Fitting a minibinder to a DUF6973 protein

A surface of hydrophobic side chains interspersed with charged ones poses a chemical problem: a binder has to cover the oily parts without leaving charges buried and unpaired. That is the situation on the mostly helical site considered here, on a DUF6973 domain-containing protein from Flavobacteriaceae. All structures and binding effects below are model predictions, and none is an experimental finding.

The target sequence: MAIWGRLMNMGPQEVFQLFKVSIRQPRFIIPTIKATRQSIEICDELYGDDHHENNRTNAFRHALWNYLICEKCYKVSGSVERSIEWSKKITDLHEELAPNDKPAKLMDLHNNRIGRKLFKKNYSEENLAIITLLKEEMKKAIKVSKTEEINAHQNQLVYIEDRK

The starting design, a 91-residue minibinder: MSRRRWSRAERRRRLRELERRIDARSEDLFAGLEEIYPGSGGLLGASARARRRAGRQYSSLELFEMKLIIVAEAVRSLLELARFYREARRS

Structure prediction before any mutation:
């Protein structure tokens, strides 16, 4: 079995931290896996391999990811607030542990929060076309040149100019 | 005056309640893992996706999914061990 080898290559510290958080809410583990898989599949279908090189599509991906976590956790818990709290906790942990520079982390944390805000606004809407909604939000995404500008756009997706 | 220790009967009642919660969460987790990776466990499904993307680096979100699957398996194993211990104690 190669799983332990993959564990060692994937940063055992991050896996342990994810375990500590997840053992407190086991009911949310499967929904989070499903949301993550669905986000990957949707972005691969829509944008192929280019979504890491297009900061707008990266913003789309982070918002969609958090929306889907919230949505699927809401279906198992019936709690908007617990689902949002979990989505924030698990995705913040991912962003803090990921090997990204600070501007990229701040952009990703912001766009994660936008996804959770959209869930809070729309959770009672049956048959919401979230992909269509997020495509429109991506078209309106704001290009920022400095991280200090991110907080000025509390309800919009952002992306940072390429640096370096 | 606050009680720092439970009576023997209260400890047994609280232990039985904890056991019921563990059992319920175990069933949800097992059903969810089987749904994602039917008949073969979670590791085979993750490996099959990785093979489809062979020749490229895993994205951070793909790695995150794989890490969560590992975590789900670890949580399942812990819950199974706890259930086995309780059943052995009852017999």
């Amino acid at each position: 079995m190669a799983i332990w080898g993959r564990l060692m290559n994937m940063g055992p510290q991050e896996v342990f931290q994810l375990f500590k958080v997840s053992i407190r809410q086991p009911r949310f583990i499967i929904p989070t896996i499903k949301a993550t898989r669905q986000s990957i599949e949707i972005c691969d279908e829509l944008y192929g391999d280019d979504h890491h090189e297009n900061n707008r599509t990266n913003a789309f991906r982070h918002a969609l990811w958090n929306y889907l976590i919230c949505e699927k956790c809401y279906k198992v818990s019936g709690s908007v607030e617990r689902s949002i709290e979990w989505s924030k906790k698990i995705t913040d942990l991912h962003e803090e542990l990921a090997p990204n520079d600070k501007p990229a982390k701040l952009m990703d944390l912001h766009n994660n929060r936008i996804g959770r805000k959209l869930f809070k606004k729309n959770y009672s809407e049956e048959n919401l076309a979230i992909i269509t909604l997020l495509k429109e939000e991506m078209k309106k995404a704001i290009k920022v040149s400095k991280t200090e500008e991110i907080n000025a756009h509390q309800n919009q997706l952002v992306y940072i100019e390429d640096r370096k | 005056m606050s009680r720092r220790r439970w009576s023997r009967a209260e400890r047994r009642r609280r232990l039985r309640e904890l056991e019921r919660r563990i059992d319920a969460r175990s069933e949800d987790l097992f059903a969810g893992l089987e749904e994602i990776y039917p008949g073969s466990g979670g590791l085979l499904g993750a490996s099959a996706r990785a093979r489809r993307r062979a020749g490229r680096q895993y994205s951070s979100l793909e790695l995150f999914e794989m890490k969560l699957i590992i975590v789900a398996e670890a949580v399942r194993s812990l819950l199974e061990l706890a259930r086995f211990y309780r059943e052995a104690r009852r017999s």

At the outset, the binder's fourth helix lays Leu61, Phe64, Leu68, Val71 and Val75 along the target, while its Glu65 and Lys67 form salt bridges with the target's Arg37 and Glu14. Each candidate makes one or more swaps in the working design, the best binder so far, and is compared with it.

What happens on changing leucine 33 to threonine, arginine 49 to histidine, glutamate 62 to tyrosine and glutamate 65 to isoleucine?

Result: Predicted binding is weaker. The binder's Ile65 lies against the target's Thr32, Ile33 and Thr36 but cannot keep the salt bridge to Arg37, and its Thr33 lets go of the target's Ile30. Positions 49 and 62 shed unfavorable like-charge neighbors, apparently without making up the difference. The binder also shifts, so no single swap can be blamed.

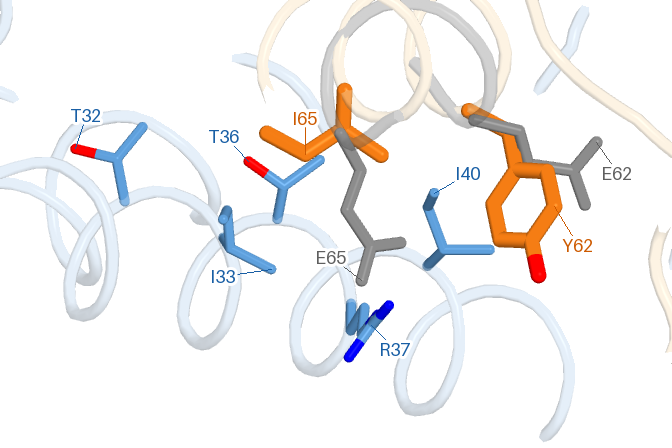
Glutamate 65 to isoleucine and glutamate 62 to tyrosine near the target's Thr36, Arg37 and Ile40, with old side chains gray, new ones orange and target residues blue. Dashes in these pictures mark polar contacts in a single prediction; the description keeps to bonds found in a majority of the models.

How about leucine 29 to valine, tyrosine 37 to glutamate, leucine 63 to isoleucine and isoleucine 69 to alanine?

Result: Predicted affinity is about the same. The shorter Val29 loses the target's Ile30, and Ala69 only grazes the target's Ile33, while positions 37 and 63 make no lasting contact before or after. The lost packing may be peripheral, or offset by new contacts with the target's Ala2 and Ile3. The starting design stays.

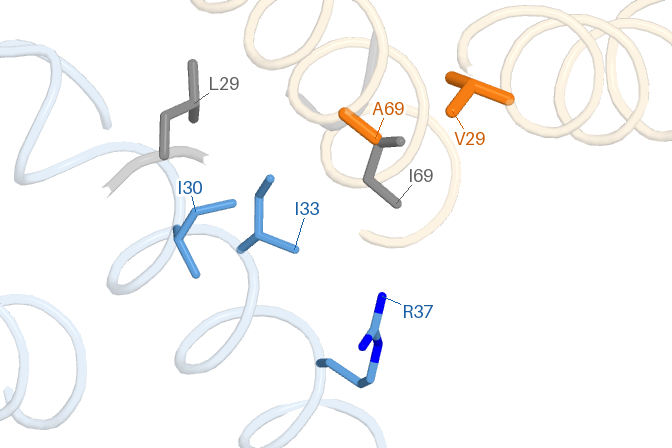
Isoleucine 69 to alanine and leucine 29 to valine, with the target's Ile30, Ile33 and Arg37.

What does serine 40 to alanine do?

Result: The binder is predicted to bind more tightly. Neither side chain has a steady contact with the target, so the effect looks indirect. Alanine favors helices more than serine does and may steady the binder's second helix. In the shifted pose, the binder's Ile22 reaches the target's Met1, and its Leu44 rests on the target's Arg6 and forms a backbone hydrogen bond to Asn9. This becomes the working design.

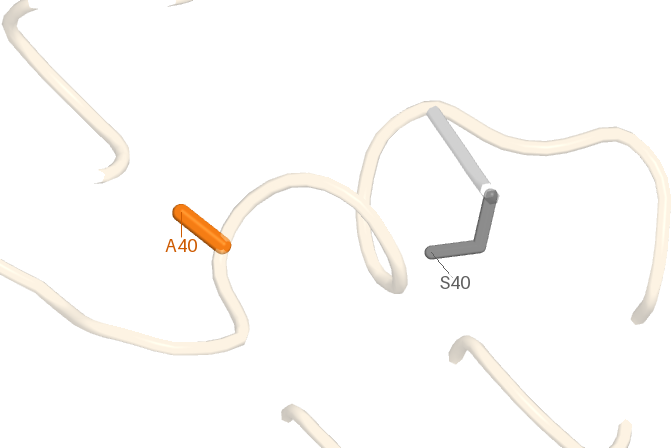
Serine 40 to alanine, with the old binder laid onto the new pose and no target residue close enough to draw.

What comes of aspartate 23 to glutamine, serine 60 to glutamate, lysine 67 to glutamate and glutamate 73 to asparagine?

Result: Predicted affinity decreases sharply. Reversing the charge at 67 removes the salt bridge to the target's Glu14, and the binder's Glu60, despite a hydrogen bond to the target's Asn100, sits near the acidic Glu95 and Asp108. Position 23 loses its hydrogen bond to the target's Ala2 backbone, position 73 leaves the target's Ile3, and the pose moves. Adding acid near acid is a plausible part of the cost.

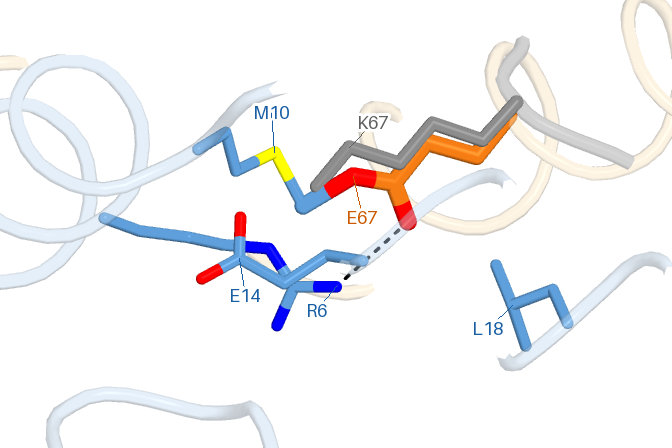
Lysine 67 to glutamate, with the target's Arg6, Met10, Glu14 and Leu18.

What follows from tyrosine 37 to isoleucine, phenylalanine 64 to valine, glutamate 65 to arginine and lysine 67 to methionine?

Result: By the model, this candidate is less likely to bind. The binder's Phe64 spans the target's Thr32, Trp65, Ile90 and His94, whereas valine reaches only Trp65 and His94, perhaps leaving the pocket underfilled. The salt bridges from binder positions 65 and 67 also go, although both new side chains still touch the target. Position 37 loses only a glancing contact.

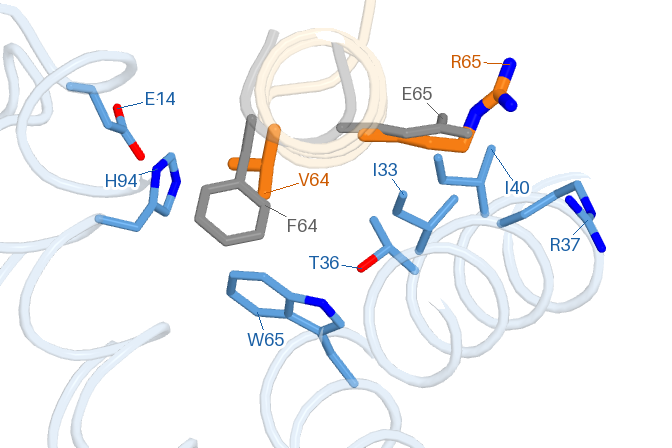
Phenylalanine 64 to valine and glutamate 65 to arginine, with target residues including Arg37, Trp65 and His94.

What is the effect of leucine 79 to arginine?

Result: Predicted binding is essentially unchanged. Leucine touches the target's Ile23 and Pro26, and arginine keeps Pro26. This is probably an edge position, where arginine's hydrocarbon stem can pack while its charge stays in water. The working design keeps leucine.

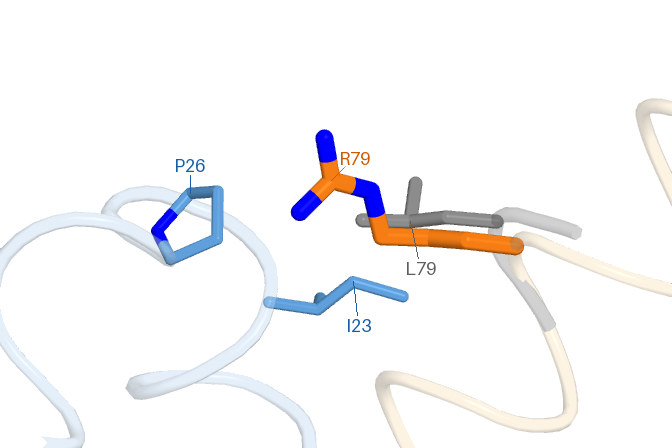
Leucine 79 to arginine beside the target's Ile23 and Pro26.

How does the binder fare with leucine 44 to isoleucine, lysine 67 to tyrosine, valine 71 to serine and alanine 72 to valine?

Result: It is predicted to bind much more weakly. Val71 sits against the target's Leu18 and Phe19, and the small, polar serine loses Phe19, a likely penalty in such oily surroundings. The binder's Tyr67 trades its salt bridge for wider packing, and position 44 loses its backbone hydrogen bond to the target's Asn9. Val72 settles on the target's Ile29, but the binder's Val75 loses that same residue.

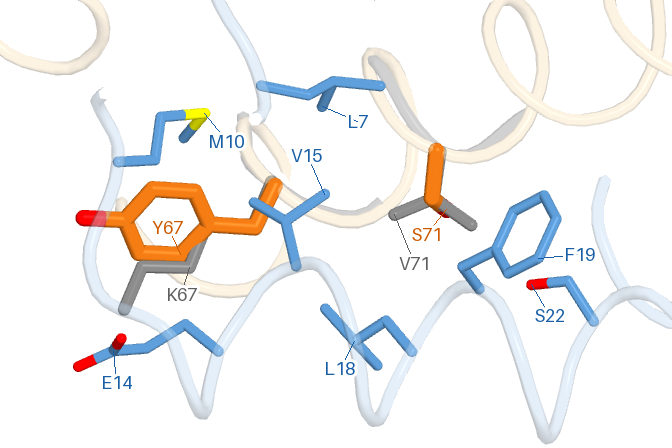
Lysine 67 to tyrosine and valine 71 to serine, with target residues including Glu14, Leu18 and Phe19.

What about phenylalanine 64 to arginine, isoleucine 69 to lysine, alanine 72 to glutamate and leucine 79 to phenylalanine?

Result: The model finds this candidate far less likely to bind. It cannot place the binder with confidence, so there are no new contacts to read. In the working design, position 64 faces the pocket at the target's Trp65 and Ile90, and positions 69 and 72 face its Ile33. Bringing several charges onto this hydrophobic surface together may simply cost too much.

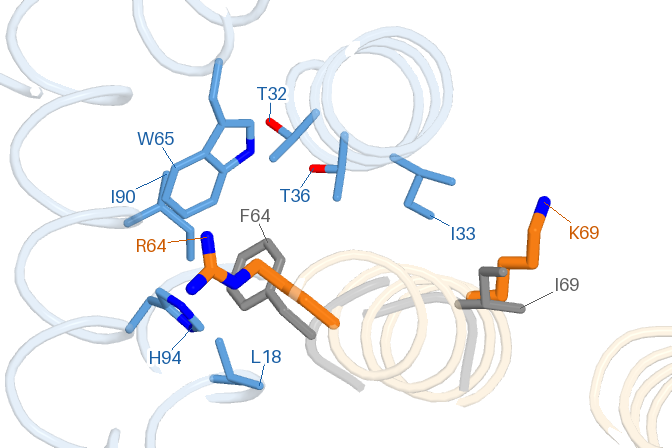
Phenylalanine 64 to arginine and isoleucine 69 to lysine, laid onto the earlier pose, with target residues including Ile33, Trp65 and Ile90.

What happens with glutamate 19 to leucine, aspartate 23 to glutamate, tyrosine 37 to arginine and alanine 74 to leucine?

Result: Predicted affinity decreases. Ala74 nestles against the target's Trp4 and Leu7, while leucine meets Ile3 and Phe19 instead, and the pose shifts. Binder positions 19 and 23 lose the target's Met1 and Ala2, and position 37 makes no stable contact. One reading is that the larger side chain at 74 pushes the binder off the start of the target's chain.

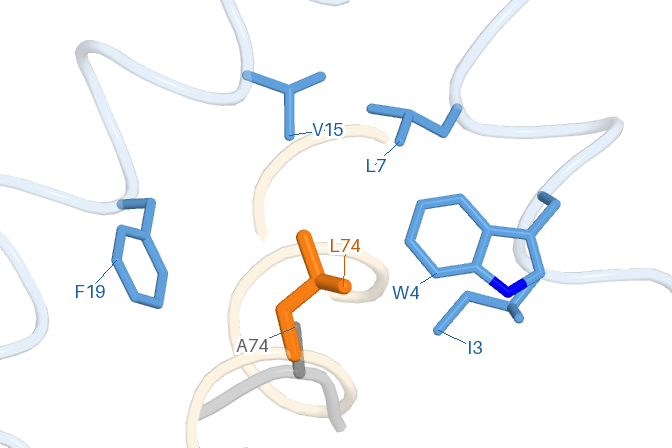
Alanine 74 to leucine, with the target's Ile3, Trp4, Leu7, Val15 and Phe19.

What does glutamate 65 to arginine do on its own?

Result: Predicted affinity hardly moves, and glutamate stays. A salt bridge to the target's Arg37 becomes a like-charge pairing, but the new arginine also lies along the target's Ile33 and Thr36, which may compensate. The bridge therefore looks dispensable. The earlier candidate containing this swap probably suffered from its other changes, or from the combination.

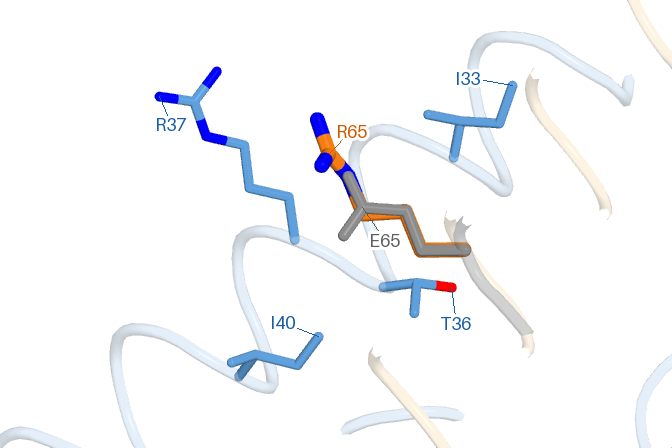
Glutamate 65 to arginine, with the target's Ile33, Thr36, Arg37 and Ile40.

What comes of aspartate 23 to asparagine, phenylalanine 30 to tyrosine, leucine 61 to arginine and isoleucine 69 to methionine?

Result: The candidate is about as likely to bind, by the model, and is not carried forward. Arginine at 61 keeps leucine's packing on the target's Ile40, Arg61 and Trp65 despite the like charge, suggesting that a long carbon stem can serve here. The binder's Met69 still covers the target's Ile33. Its Asn23 loses the hydrogen bond to the target's Ala2, and its Tyr30 keeps the target's Arg6 but not Ile3.

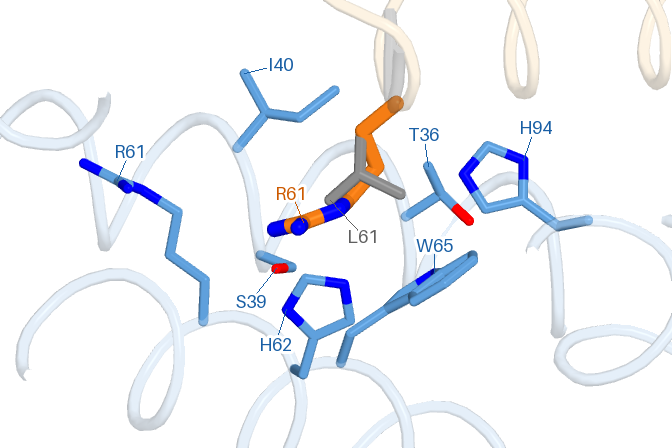
Leucine 61 to arginine, with target residues including Ile40, Arg61 and Trp65.

How about glycine 45 to threonine, lysine 67 to arginine, isoleucine 69 to arginine and leucine 78 to tyrosine?

Result: Predicted binding is stronger. Tyr78 keeps leucine's contacts with the target's Trp4 and Phe19 and adds Ile23, a setting well suited to an aromatic ring. The binder's Arg67 moves from the target's Met10 and Glu14 onto Leu18, so that salt bridge is not essential either. Its Arg69 stays on the target's Ile33 despite nearby Arg37, and position 45 still just brushes the target's Asn9. Wider packing may explain the gain, though no swap is isolated. All four enter the working design.

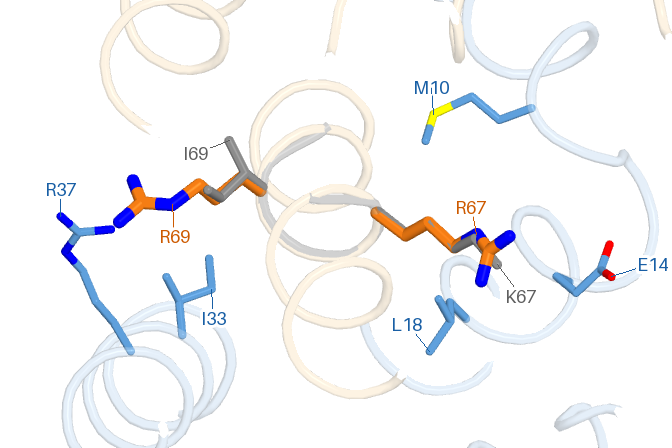
Lysine 67 to arginine and isoleucine 69 to arginine, with the target's Met10, Glu14, Leu18, Ile33 and Arg37.

What follows from serine 59 to isoleucine, leucine 61 to asparagine, glutamate 65 to aspartate and leucine 81 to valine?

Result: Predicted binding is far weaker, and the model finds no reliable placement. In the working design, Leu61 covers the target's Thr36, Ile40, Arg61 and Trp65. Short, polar asparagine lacks the carbon length shared by leucine and arginine, which makes it a suspect. However, the side chains that reach the target's Arg37 and Met1, at 65 and 81, are shortened too.

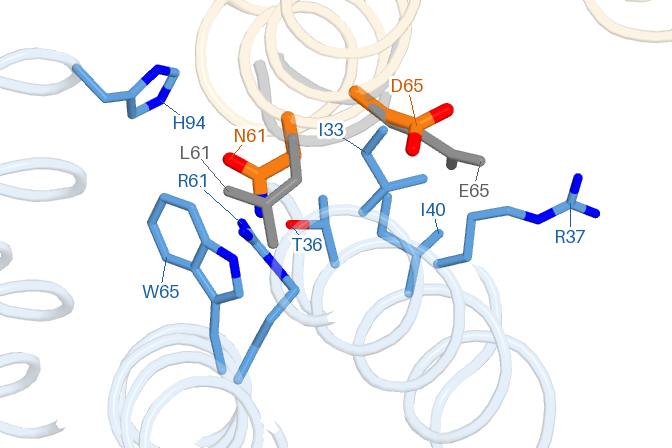
Leucine 61 to asparagine and glutamate 65 to aspartate, with target residues including Arg37, Ile40 and Trp65.

What does leucine 79 to arginine do now that tyrosine sits next door?

Result: Predicted affinity again holds level. Arginine gives up the target's Ile23 and keeps Pro26, as before, which supports the idea of a tolerant rim position. Leucine remains.

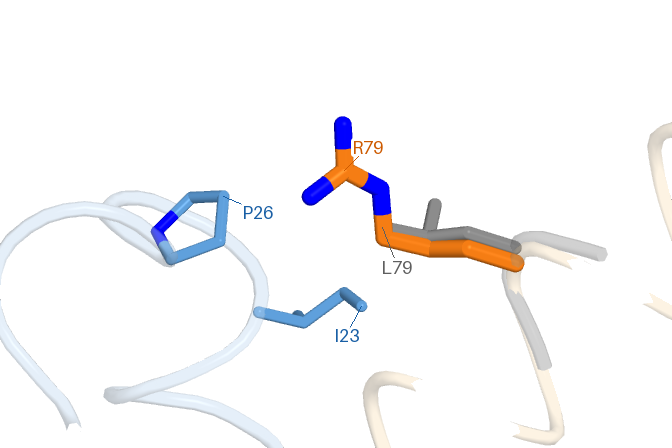
Leucine 79 to arginine, with the target's Ile23 and Pro26.

How does the binder fare with phenylalanine 30 to tyrosine, leucine 44 to alanine, alanine 46 to leucine and valine 75 to phenylalanine?

Result: It is predicted to bind more weakly. Phe75 reaches the target's Pro26 but loses Phe19, as though the ring cannot sit where valine does. The binder's Ala44 no longer touches the target's Met10, its Tyr30 moves there from Ile3 and Arg6, and its Leu46 finds no partner. Contacts with the target's Met1 and Trp4 are lost as well. Tyr30 was tolerated in another combination, so suspicion falls more on 44 and 75.

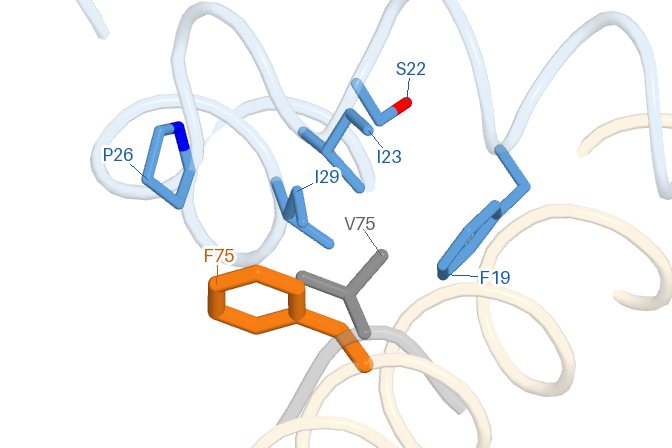
Valine 75 to phenylalanine, with the target's Phe19, Ser22, Ile23, Pro26 and Ile29.

What is the effect of glutamine 57 to leucine?

Result: There is no appreciable change in predicted binding. Neither residue at this spot in the binder's third helix engages the target, so the added hydrophobic surface presumably has nothing to cover. Glutamine is kept.

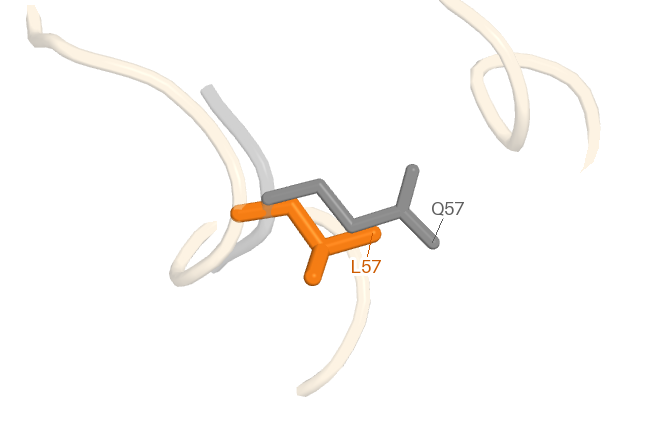
Glutamine 57 to leucine, with no target residue close enough to draw.

What happens on changing phenylalanine 64 to leucine?

Result: The binder is predicted to bind about as tightly. Leucine keeps the target's Trp65 and His94 and gains Leu18, while giving up Thr32, Thr36 and Ile90. The pocket seems to accept a sizable hydrophobic side chain without requiring a ring. Phenylalanine stays.

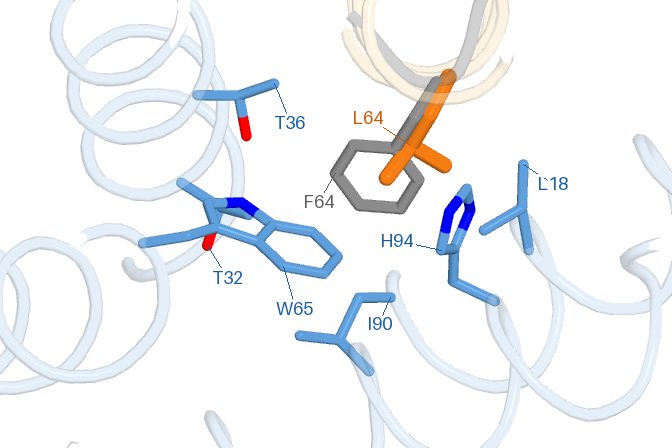
Phenylalanine 64 to leucine, with the target's Leu18, Thr32, Thr36, Trp65, Ile90 and His94.

The best design overall carries serine 40 to alanine, glycine 45 to threonine, lysine 67 to arginine, isoleucine 69 to arginine and leucine 78 to tyrosine. Its interface is modelled with confidence, and its predicted binding is much stronger than that of the starting design.

Its sequence: MSRRRWSRAERRRRLRELERRIDARSEDLFAGLEEIYPGAGGLLTASARARRRAGRQYSSLELFEMRLRIVAEAVRSYLELARFYREARRS

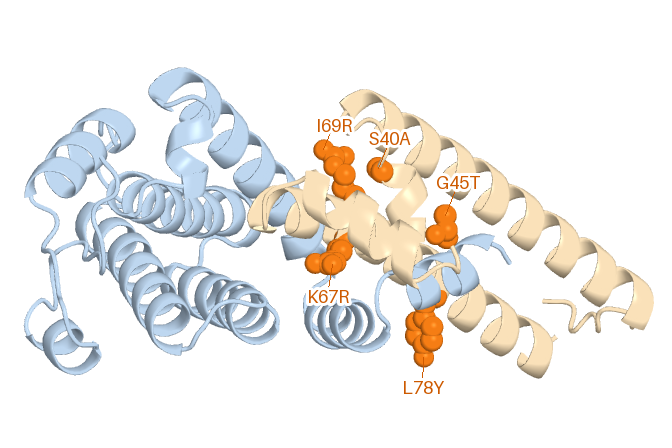
The whole final complex, with the target pale blue, the binder pale orange and side chains that differ from the start as orange spheres.

The predictions favor a continuous hydrophobic stripe along the binder's fourth helix. Position 61 suits a side chain with some carbon length against the target's Ile40 and Trp65, and 64 suits phenylalanine or leucine beside Trp65 and His94. The binder's Leu68 covers the target's Ile29 and Ile33. Compact Val71, Ala74 and Val75, followed by aromatic Tyr78, fit around the target's Phe19. Beyond that helix, the binder's Ile22, Phe30 and Leu44 cover the target's Met1, Ile3 and Met10, and alanine at 40 appears to help indirectly.

Charge is more negotiable along the edges, where arginine is tolerated at 65, 67, 69 and 79 and neither starting salt bridge from the fourth helix looks essential. The warnings all come from combined swaps and are less certain. The predictions lean against short polar residues at 61 or 71, valine or a charge at 64, extra bulk at 74 or 75, and new acids facing the target's Glu14, Glu95 or Asp108.